Fitting a minibinder to Cmr5

The target is Cmr5, a protein associated with the CRISPR type III-B/RAMP module, from the thioautotrophic gill symbiont of Bathymodiolus thermophilus. Its binding site is a mostly helical surface, where hydrophobic side chains lie among polar and charged ones. The binder is a minibinder of 68 residues.

The target sequence: MNEIKTIEQQRAEHALNNICEESGKARKLKEKYKSYASALPANILQNGFGQAMAMELASAKDSKGEETAHKQLYEHIQSWLCEVNQPNSPYKNVEHNQNLIIAIIKNDQKTYIQAQTEAMAYLEWLKKFAVAFLVEKEDS

The starting binder: SAFEELESFFSGSEAFEKLPKKIFEKYSLEELKERLKIIEENKGGDEVLEIIADMYKEYLRKKGVKVD

Computed backbone of the complex, before any changes:
Amino acid sequence: MNEIKTIEQQRAEHALNNICEESGKARKLKEKYKSYASALPANILQNGFGQAMAMELASAKDSKGEETAHKQLYEHIQSWLCEVNQPNSPYKNVEHNQNLIIAIIKNDQKTYIQAQTEAMAYLEWLKKFAVAFLVEKEDS
Amino acid sequence: SAFEELESFFSGSEAFEKLPKKIFEKYSLEELKERLKIIEENKGGDEVLEIIADMYKEYLRKKGVKVD
């Protein structure tokens, strides 16, 4: 039926789409993604949301210039928080900007607190789906 | 109830009808059996993990694999 989805359902659907994309990545990227997604909430609480996101972006490429799972995780969170078509995205209206770090810098403290809360709620779905769908067999 | 709302959400969502199958197709049936066992051991009453475990079981049964 056409019921208006709750924000929780929207977070879950968005996260599952990103996890499905991630499920097609190399095993090592999937393992790292799961690990990084599990650790990121504590990093946000410990270092603050903006610093945690900047740290993820700073780790987006390895020493060979190849994208890491840090970049994938950063982009998934950015895609939820900066989505122009998501009515509950804290940064949806800021110059139609898809760059999370720029959005954080350009907005006030009230929006920052909302974004941190929203990122934490979204990460709960990413963590849960990463565990459920990205887990590789430990003995292989 | 919250569980009934989640079941209704999943059954009505194109994403939850299509994406788990796309994911499952990337793994061998042996891998999916091992992952189901891990999920069953760790779900701890979590309603979402319970629904996902049921998705694993349905997929495996359609492939001729016994699951209980």
């Amino acid at each position: 039926m056409n019921e208006i989805k709750t924000i929780e359902q929207q977070r879950a659907e968005h996260a599952l789409n990103n996890i499905c994309e991630e499920s097609g990545k190399a095993r090592k990227l999937k393992e790292k993604y799961k690990s990084y997604a599990s650790a990121l909430p504590a990093n946000i609480l410990q270092n603050g949301f903006g610093q945690a996101m900047a740290m993820e972006l700073a780790s987006a490429k390895d020493s060979k210039g190849e994208e890491t799972a840090h970049k994938q995780l950063y982009e998934h969170i950015q895609s939820w928080l900066c989505e122009v078509n998501q009515p509950n995205s804290p940064y949806k209206n800021v110059e139609h900007n898809q760059n999370l770090i720029i959005a954080i810098i350009k907005n006030d403290q009230k929006t920052y607190i909302q974004a941190q809360t929203e990122a934490m709620a979204y990460l709960e779905w990413l963590k849960k789906f990463a565990v459920a769908f990205l887990v590789e067999k430990e003995d292989s | 109830s919250a569980f009934e709302e989640l079941e209704s959400f999943f059954s009505g969502s194109e994403a939850f009808e299509k994406l788990p199958k796309k994911i499952f197709e990337k793994y061998s049936l042996e891998e999916l059996k091992e992952r189901l066992k891990i999920i069953e051991e760790n779900k701890g009453g979590d309603e979402v993990l319970e629904i996902i475990a049921d998705m694993y079981k349905e997929y495996l049964r359609k492939k001729g694999v016994k699951v209980d």

The site joins an early stretch of the target, including A12, E13, L16 and C20, with a late one, including W125, K128, F129, A132 and F133. The starting binder meets them mainly through helices 2 and 4. A script chooses the replacements, and each mutant is built from and compared with the best design so far, called the reference. Nothing here is measured in an experiment: structures and outcomes alike are computational predictions.

The first mutant carries F24K, in binder helix 2, and the computed binding call is a large loss. In the reference, F24 rests against the target's F133, one aromatic residue on another. With lysine there, the binder has no reliable predicted placement on the target. A flexible, charged side chain is probably a poor partner for that nonpolar ring.

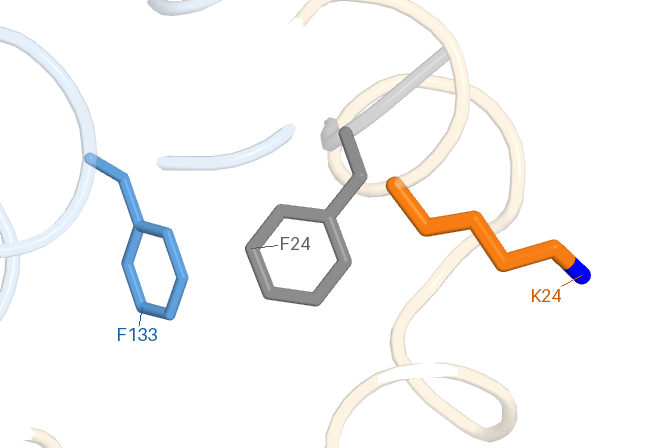
F24K beside target F133, with the old side chain in gray, the new one in orange and the target in blue. Each close-up shows one of several predicted models, with close polar atoms joined by dashes; the description keeps to bonds found in a majority of the models.

The next mutant pairs F9L in helix 1 with Y56R in helix 4. The predicted outcome is a large loss of binding. The binder's F9 lies against target Q9 and A12, while its Y56 makes a hydrogen bond to the backbone of target A132. Both aromatic rings go, a positive charge arrives, and the complex becomes too uncertain for new contacts to be read. Either replacement, or both, could be responsible.

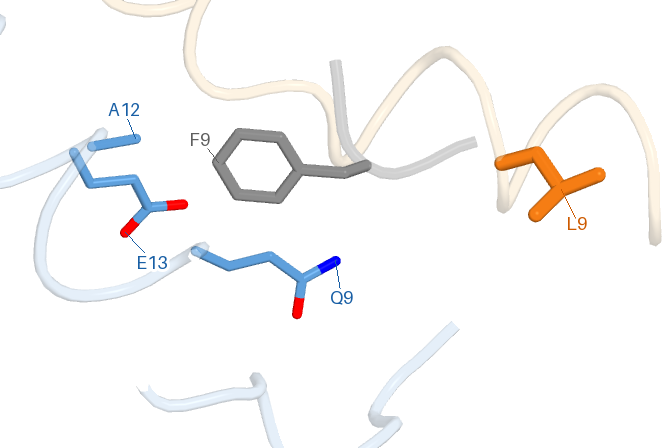
F9L near target Q9, A12 and E13, with the mutant laid onto the reference pose.

Against the reference, the mutant with I23L in helix 2 and I52Y in helix 4 loses heavily on predicted affinity. Binder I23 touches target C20, S23 and F133, and binder I52 sits in the hydrophobic patch of target F129, A132 and F133. Leucine moves a branch point, while tyrosine adds a large ring and a hydroxyl. Crowding at position 52 is plausible, but the mutant has no dependable pose and the two effects cannot be separated.

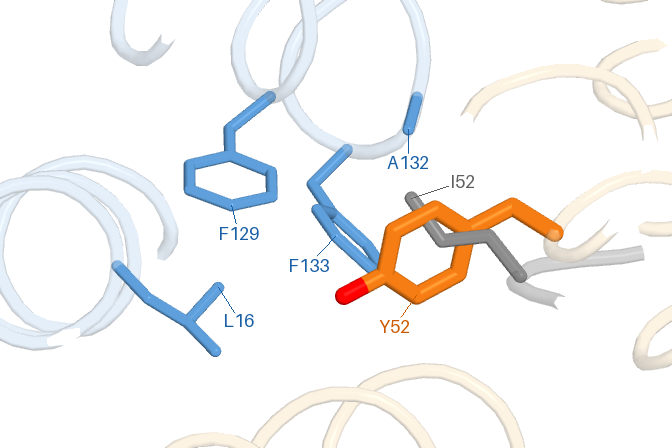
I52Y among target L16, F129, A132 and F133.

Given F16N, in helix 2, the mutant is expected to fall far short of the reference in binding. The binder's F16 reaches both stretches of the site, touching target A12, E13 and L16 as well as F129. Asparagine is smaller and polar, and its position in the complex cannot be trusted. The likely cost is the broad nonpolar surface that the ring lays across these residues.

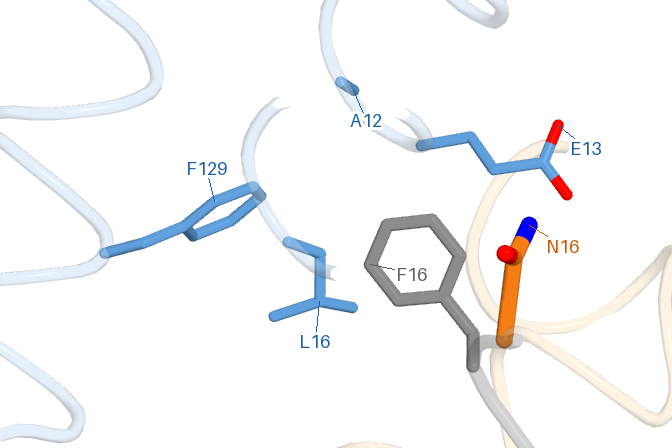
F16N with target A12, E13, L16 and F129.

There is reason to expect that S13R and I39W together make binding much weaker. Binder S13, in the loop before helix 2, hydrogen-bonds to target E13, and binder I39, in helix 3, leans on target A132. Arginine could in principle pair with the glutamate, but no convincing bound arrangement emerges. Both new side chains are much larger than the old ones, so either may lack room.

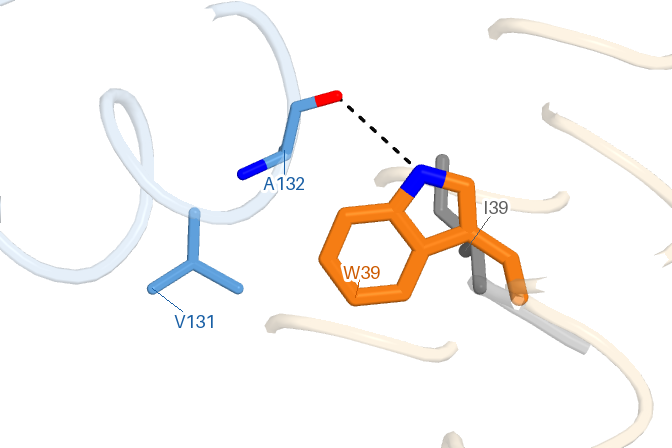
I39W next to target V131 and A132.

For S11G, in the loop after helix 1, the computed binding call is a large gain. The serine has no consistent contact with the target, and the glycine only brushes target E3 and Q9. Elsewhere, binder D46 now nestles against target K128, its salt-bridge partner from the start. These small changes hardly explain so large an effect. Glycine allows backbone angles that other residues disfavor, so it may let the loop and its flanking helices settle better. This mutant becomes the reference, and S11G is carried forward.

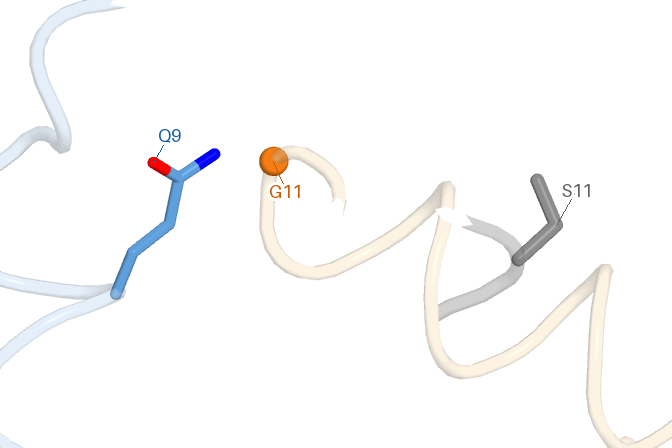
S11G near target Q9, with the old binder laid onto the new pose.

The modelled outcome of A15Y, in helix 2, is a large loss of binding. The alanine sits against target E13. Tyrosine keeps that contact and adds a hydrogen bond to the same residue's backbone, so the contacts do not account for the loss. Fitting a large ring here may carry a hidden cost, and an extra hydrogen bond is no guarantee of a better design.

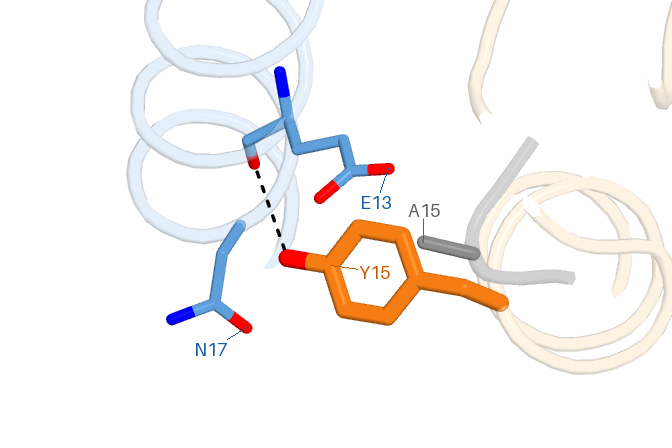
A15Y beside target E13 and N17.

Against the reference, the V48G mutant loses by a wide margin on computed affinity. V48, in binder helix 4, fits against target W125 and K128, and without it the binder's placement becomes uncertain. Valine offers a nonpolar surface to both a tryptophan ring and the hydrocarbon stem of a lysine. Glycine removes that surface and tends to destabilize helices, and both effects may contribute.

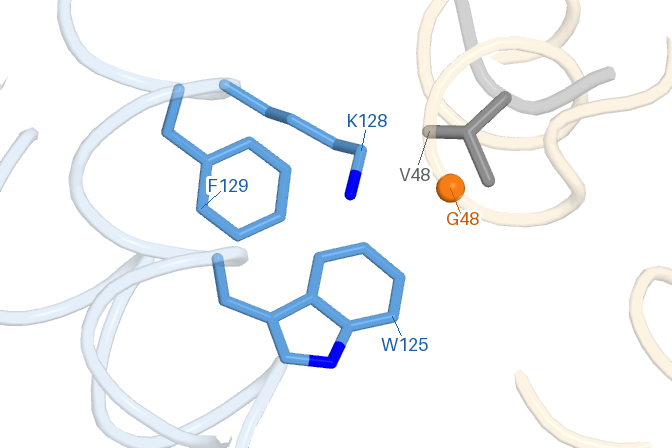
V48G with target W125, K128 and F129.

Given K26F in helix 2 and E34A in helix 3, the mutant is expected to roughly equal the reference in binding. Binder K26 hydrogen-bonds to target S23 and to the backbone of target C20. Phenylalanine gives up both bonds and lies against target S23 and G24. Binder E34 touches target K137, whereas the alanine has no regular partner. The new packing may offset what is lost, or these contacts may matter little. Neither replacement is kept.

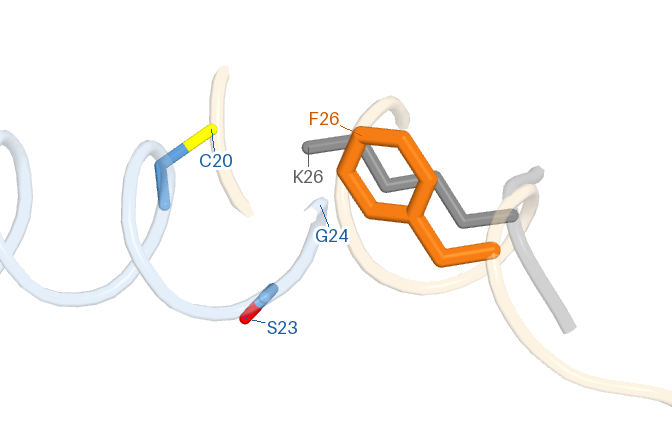
K26F alongside target C20, S23 and G24.

There is reason to expect that L19A, in helix 2, makes binding much weaker. The leucine spans target L16, N17 and C20, while alanine reaches only L16 and C20. Binder Y27 gains a hydrogen bond to the backbone of target V135, and binder D46 loses its close packing with target K128. A lone methyl group probably covers too little of this target helix.

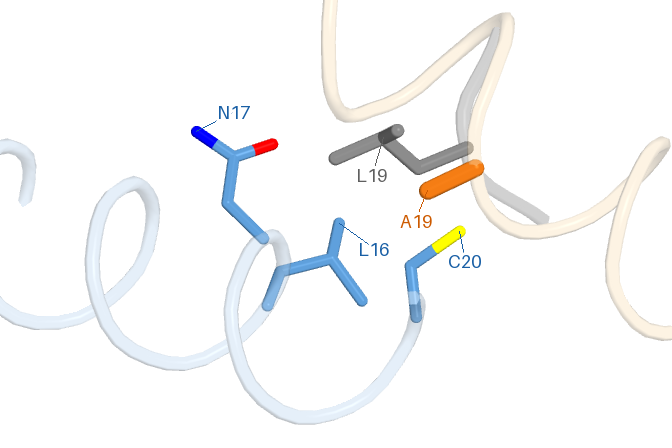
L19A facing target L16, N17 and C20.

The computed binding call for F16G is a large loss. The ring's contacts with target A12, E13, L16 and F129 vanish, and glycine makes no lasting ones of its own. Binder helix 1 appears to shift in response: its F9 gains contact with target W125 and a backbone hydrogen bond to target Q9, while its F10 moves from target W125 to target L16. These neighboring rings seem unable to make up for the missing one.

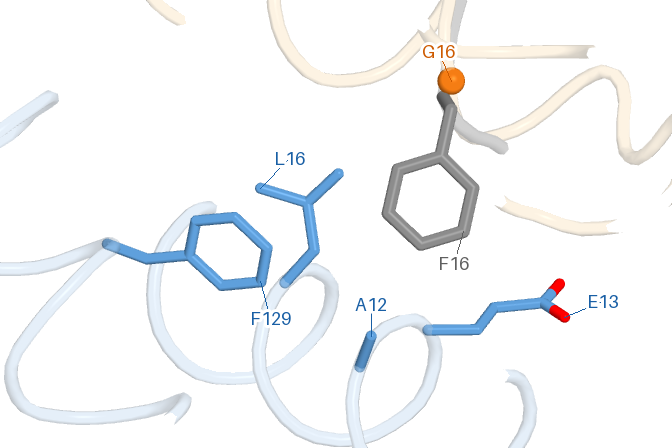
F16G with target A12, E13, L16 and F129.

The predicted outcome of I52T, in helix 4, is a large loss of binding. Isoleucine fits against target F129, A132 and F133, but the threonine mutant cannot be placed with any certainty. Threonine branches at the same point, yet is shorter and carries a hydroxyl. It likely underfills this patch and brings a polar group into oily surroundings.

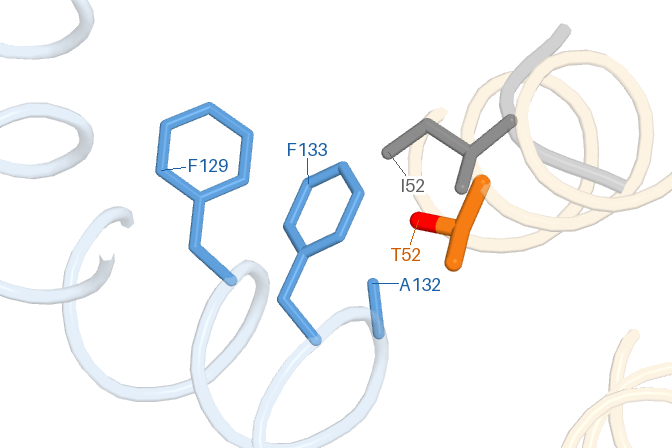
I52T near target F129, A132 and F133, with the mutant laid onto the reference pose.

Against the reference, the Y56I mutant loses heavily on modelled affinity. From helix 4, the tyrosine hydrogen-bonds to the backbone of target A132. An isoleucine side chain can neither reach as far nor form that bond, and the resulting complex is poorly defined. Position 56 evidently matters on its own, though this result cannot separate the hydroxyl's role from the ring's.

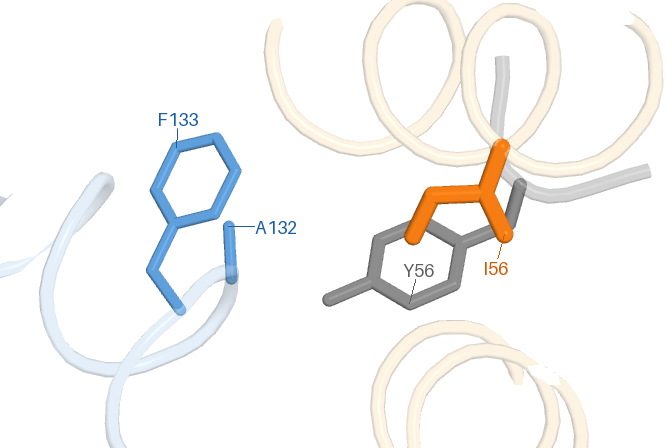
Y56I beside target A132 and F133.

Given E34L in helix 3 and I52F in helix 4, the mutant is expected to fall far short of the reference in binding. Binder E34 lies against target K137, and binder I52 against target F129, A132 and F133. Neither new side chain can be located reliably. Phenylalanine keeps position 52 hydrophobic, so any trouble there would probably come from size or shape. That fits the other mutants at this position, although E34L may share the blame.

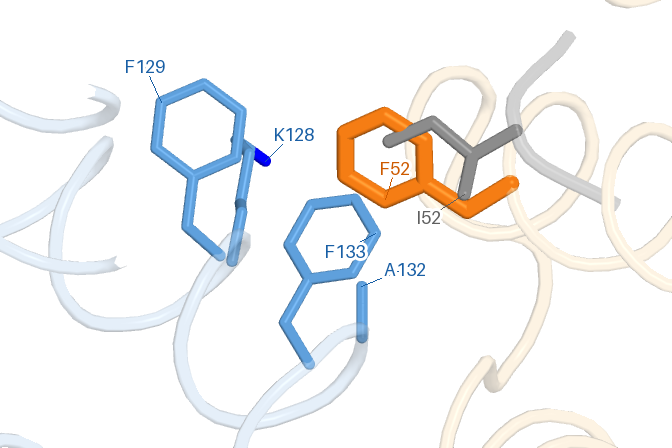
I52F among target K128, F129, A132 and F133.

There is reason to expect that E7N, in helix 1, makes binding much weaker. Neither the glutamate nor the asparagine holds a consistent contact with the target, so the interface offers no explanation. Asparagine is a poorer helix former and removes a negative charge, which could affect the binder's own structure.

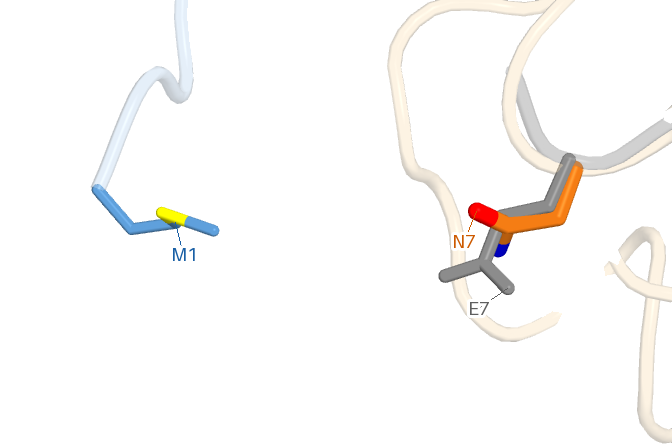
E7N shown with target M1.

For R35N and I38V, both in helix 3, the computed binding call is a gain. Binder R35 hydrogen-bonds to the backbone of target V131 and L134. The shorter asparagine bonds to the backbone of target A132 instead, and keeps the contact with target V135. Binder I38 has no regular target partner, while valine grazes target K34. Binder Y27 also gains a hydrogen bond to the backbone of target V135. Smaller side chains may let helix 3 sit more comfortably, but neither replacement can be credited alone. Both join S11G in the new reference.

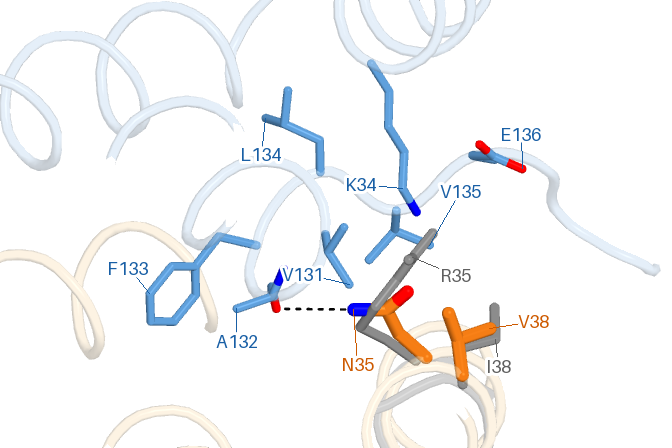
R35N and I38V with target K34 and the stretch from V131 to E136.

The predicted outcome of F16S in helix 2 with L49V in helix 4 is a large loss of binding. Serine keeps none of the ring's contacts with target A12, E13, L16 and F129, and valine only skims target K128, where leucine rests against it. Binder F9 and F10 rearrange much as they do with F16G, and binder Y27 loses its hydrogen bond to target K30. The earlier results at position 16 make F16S the likelier cause, though L49V may add to it.

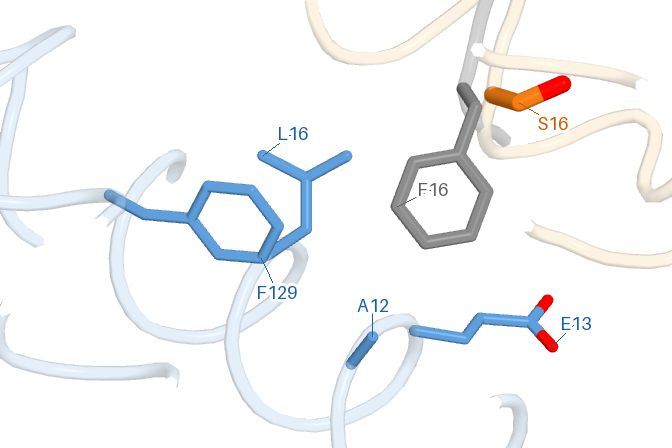
F16S with target A12, E13, L16 and F129.

Against the reference, the K26R mutant roughly ties on predicted affinity. From helix 2, arginine preserves lysine's hydrogen bonds to target S23 and the backbone of target C20, while its packing moves from target S23 to G24. Both side chains are long, positive hydrogen-bond donors, and this position seems tolerant in any case. The reference keeps its lysine.

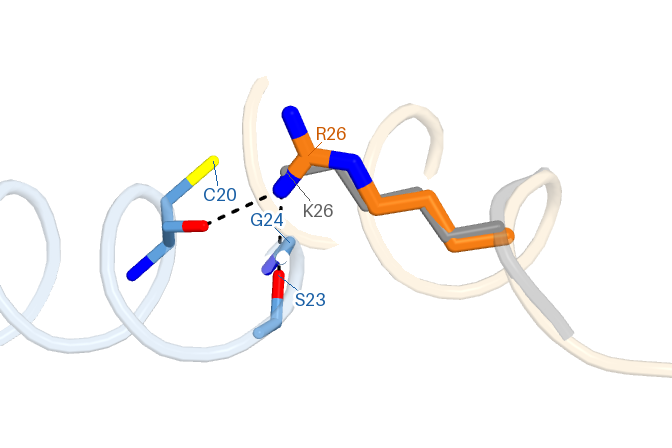
K26R alongside target C20, S23 and G24.

The best design overall carries S11G, R35N and I38V. It is predicted to bind far better than the starting binder, and its interface is modelled with confidence.

The final binder: SAFEELESFFGGSEAFEKLPKKIFEKYSLEELKENLKVIEENKGGDEVLEIIADMYKEYLRKKGVKVD

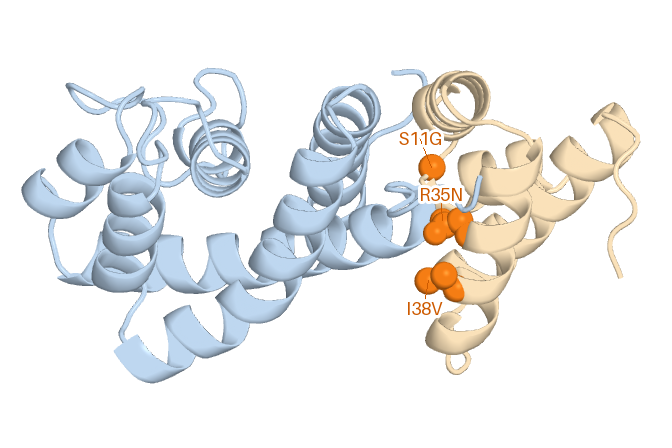
The final complex, with the target in pale blue, the binder in pale orange and the S11G, R35N and I38V replacements as orange spheres.

The predictions favor a binder that covers this site's nonpolar center with closely fitted side chains. Binder position 16 does best with phenylalanine, bridging target L16 and F129. Position 19 favors leucine along the early target helix, and position 24 favors a ring over a charge beside target F133. In helix 4, valine at 48 suits target W125 and K128, isoleucine at 52 suits target F129, A132 and F133, and tyrosine at 56 reaches the target backbone.

Around that center, the predictions favor glycine in the loop at 11, alanine at 15, glutamate at 7, and the smaller pair of asparagine at 35 and valine at 38. Polar contacts complete the modelled interface, including salt bridges from binder D46 to target K128 and from binder E31 to target R27, while position 26 appears to leave room for choice. The changes to avoid are shrinking the central hydrophobic side chains, making them polar or charged, and, less certainly, forcing large rings into places held by compact residues.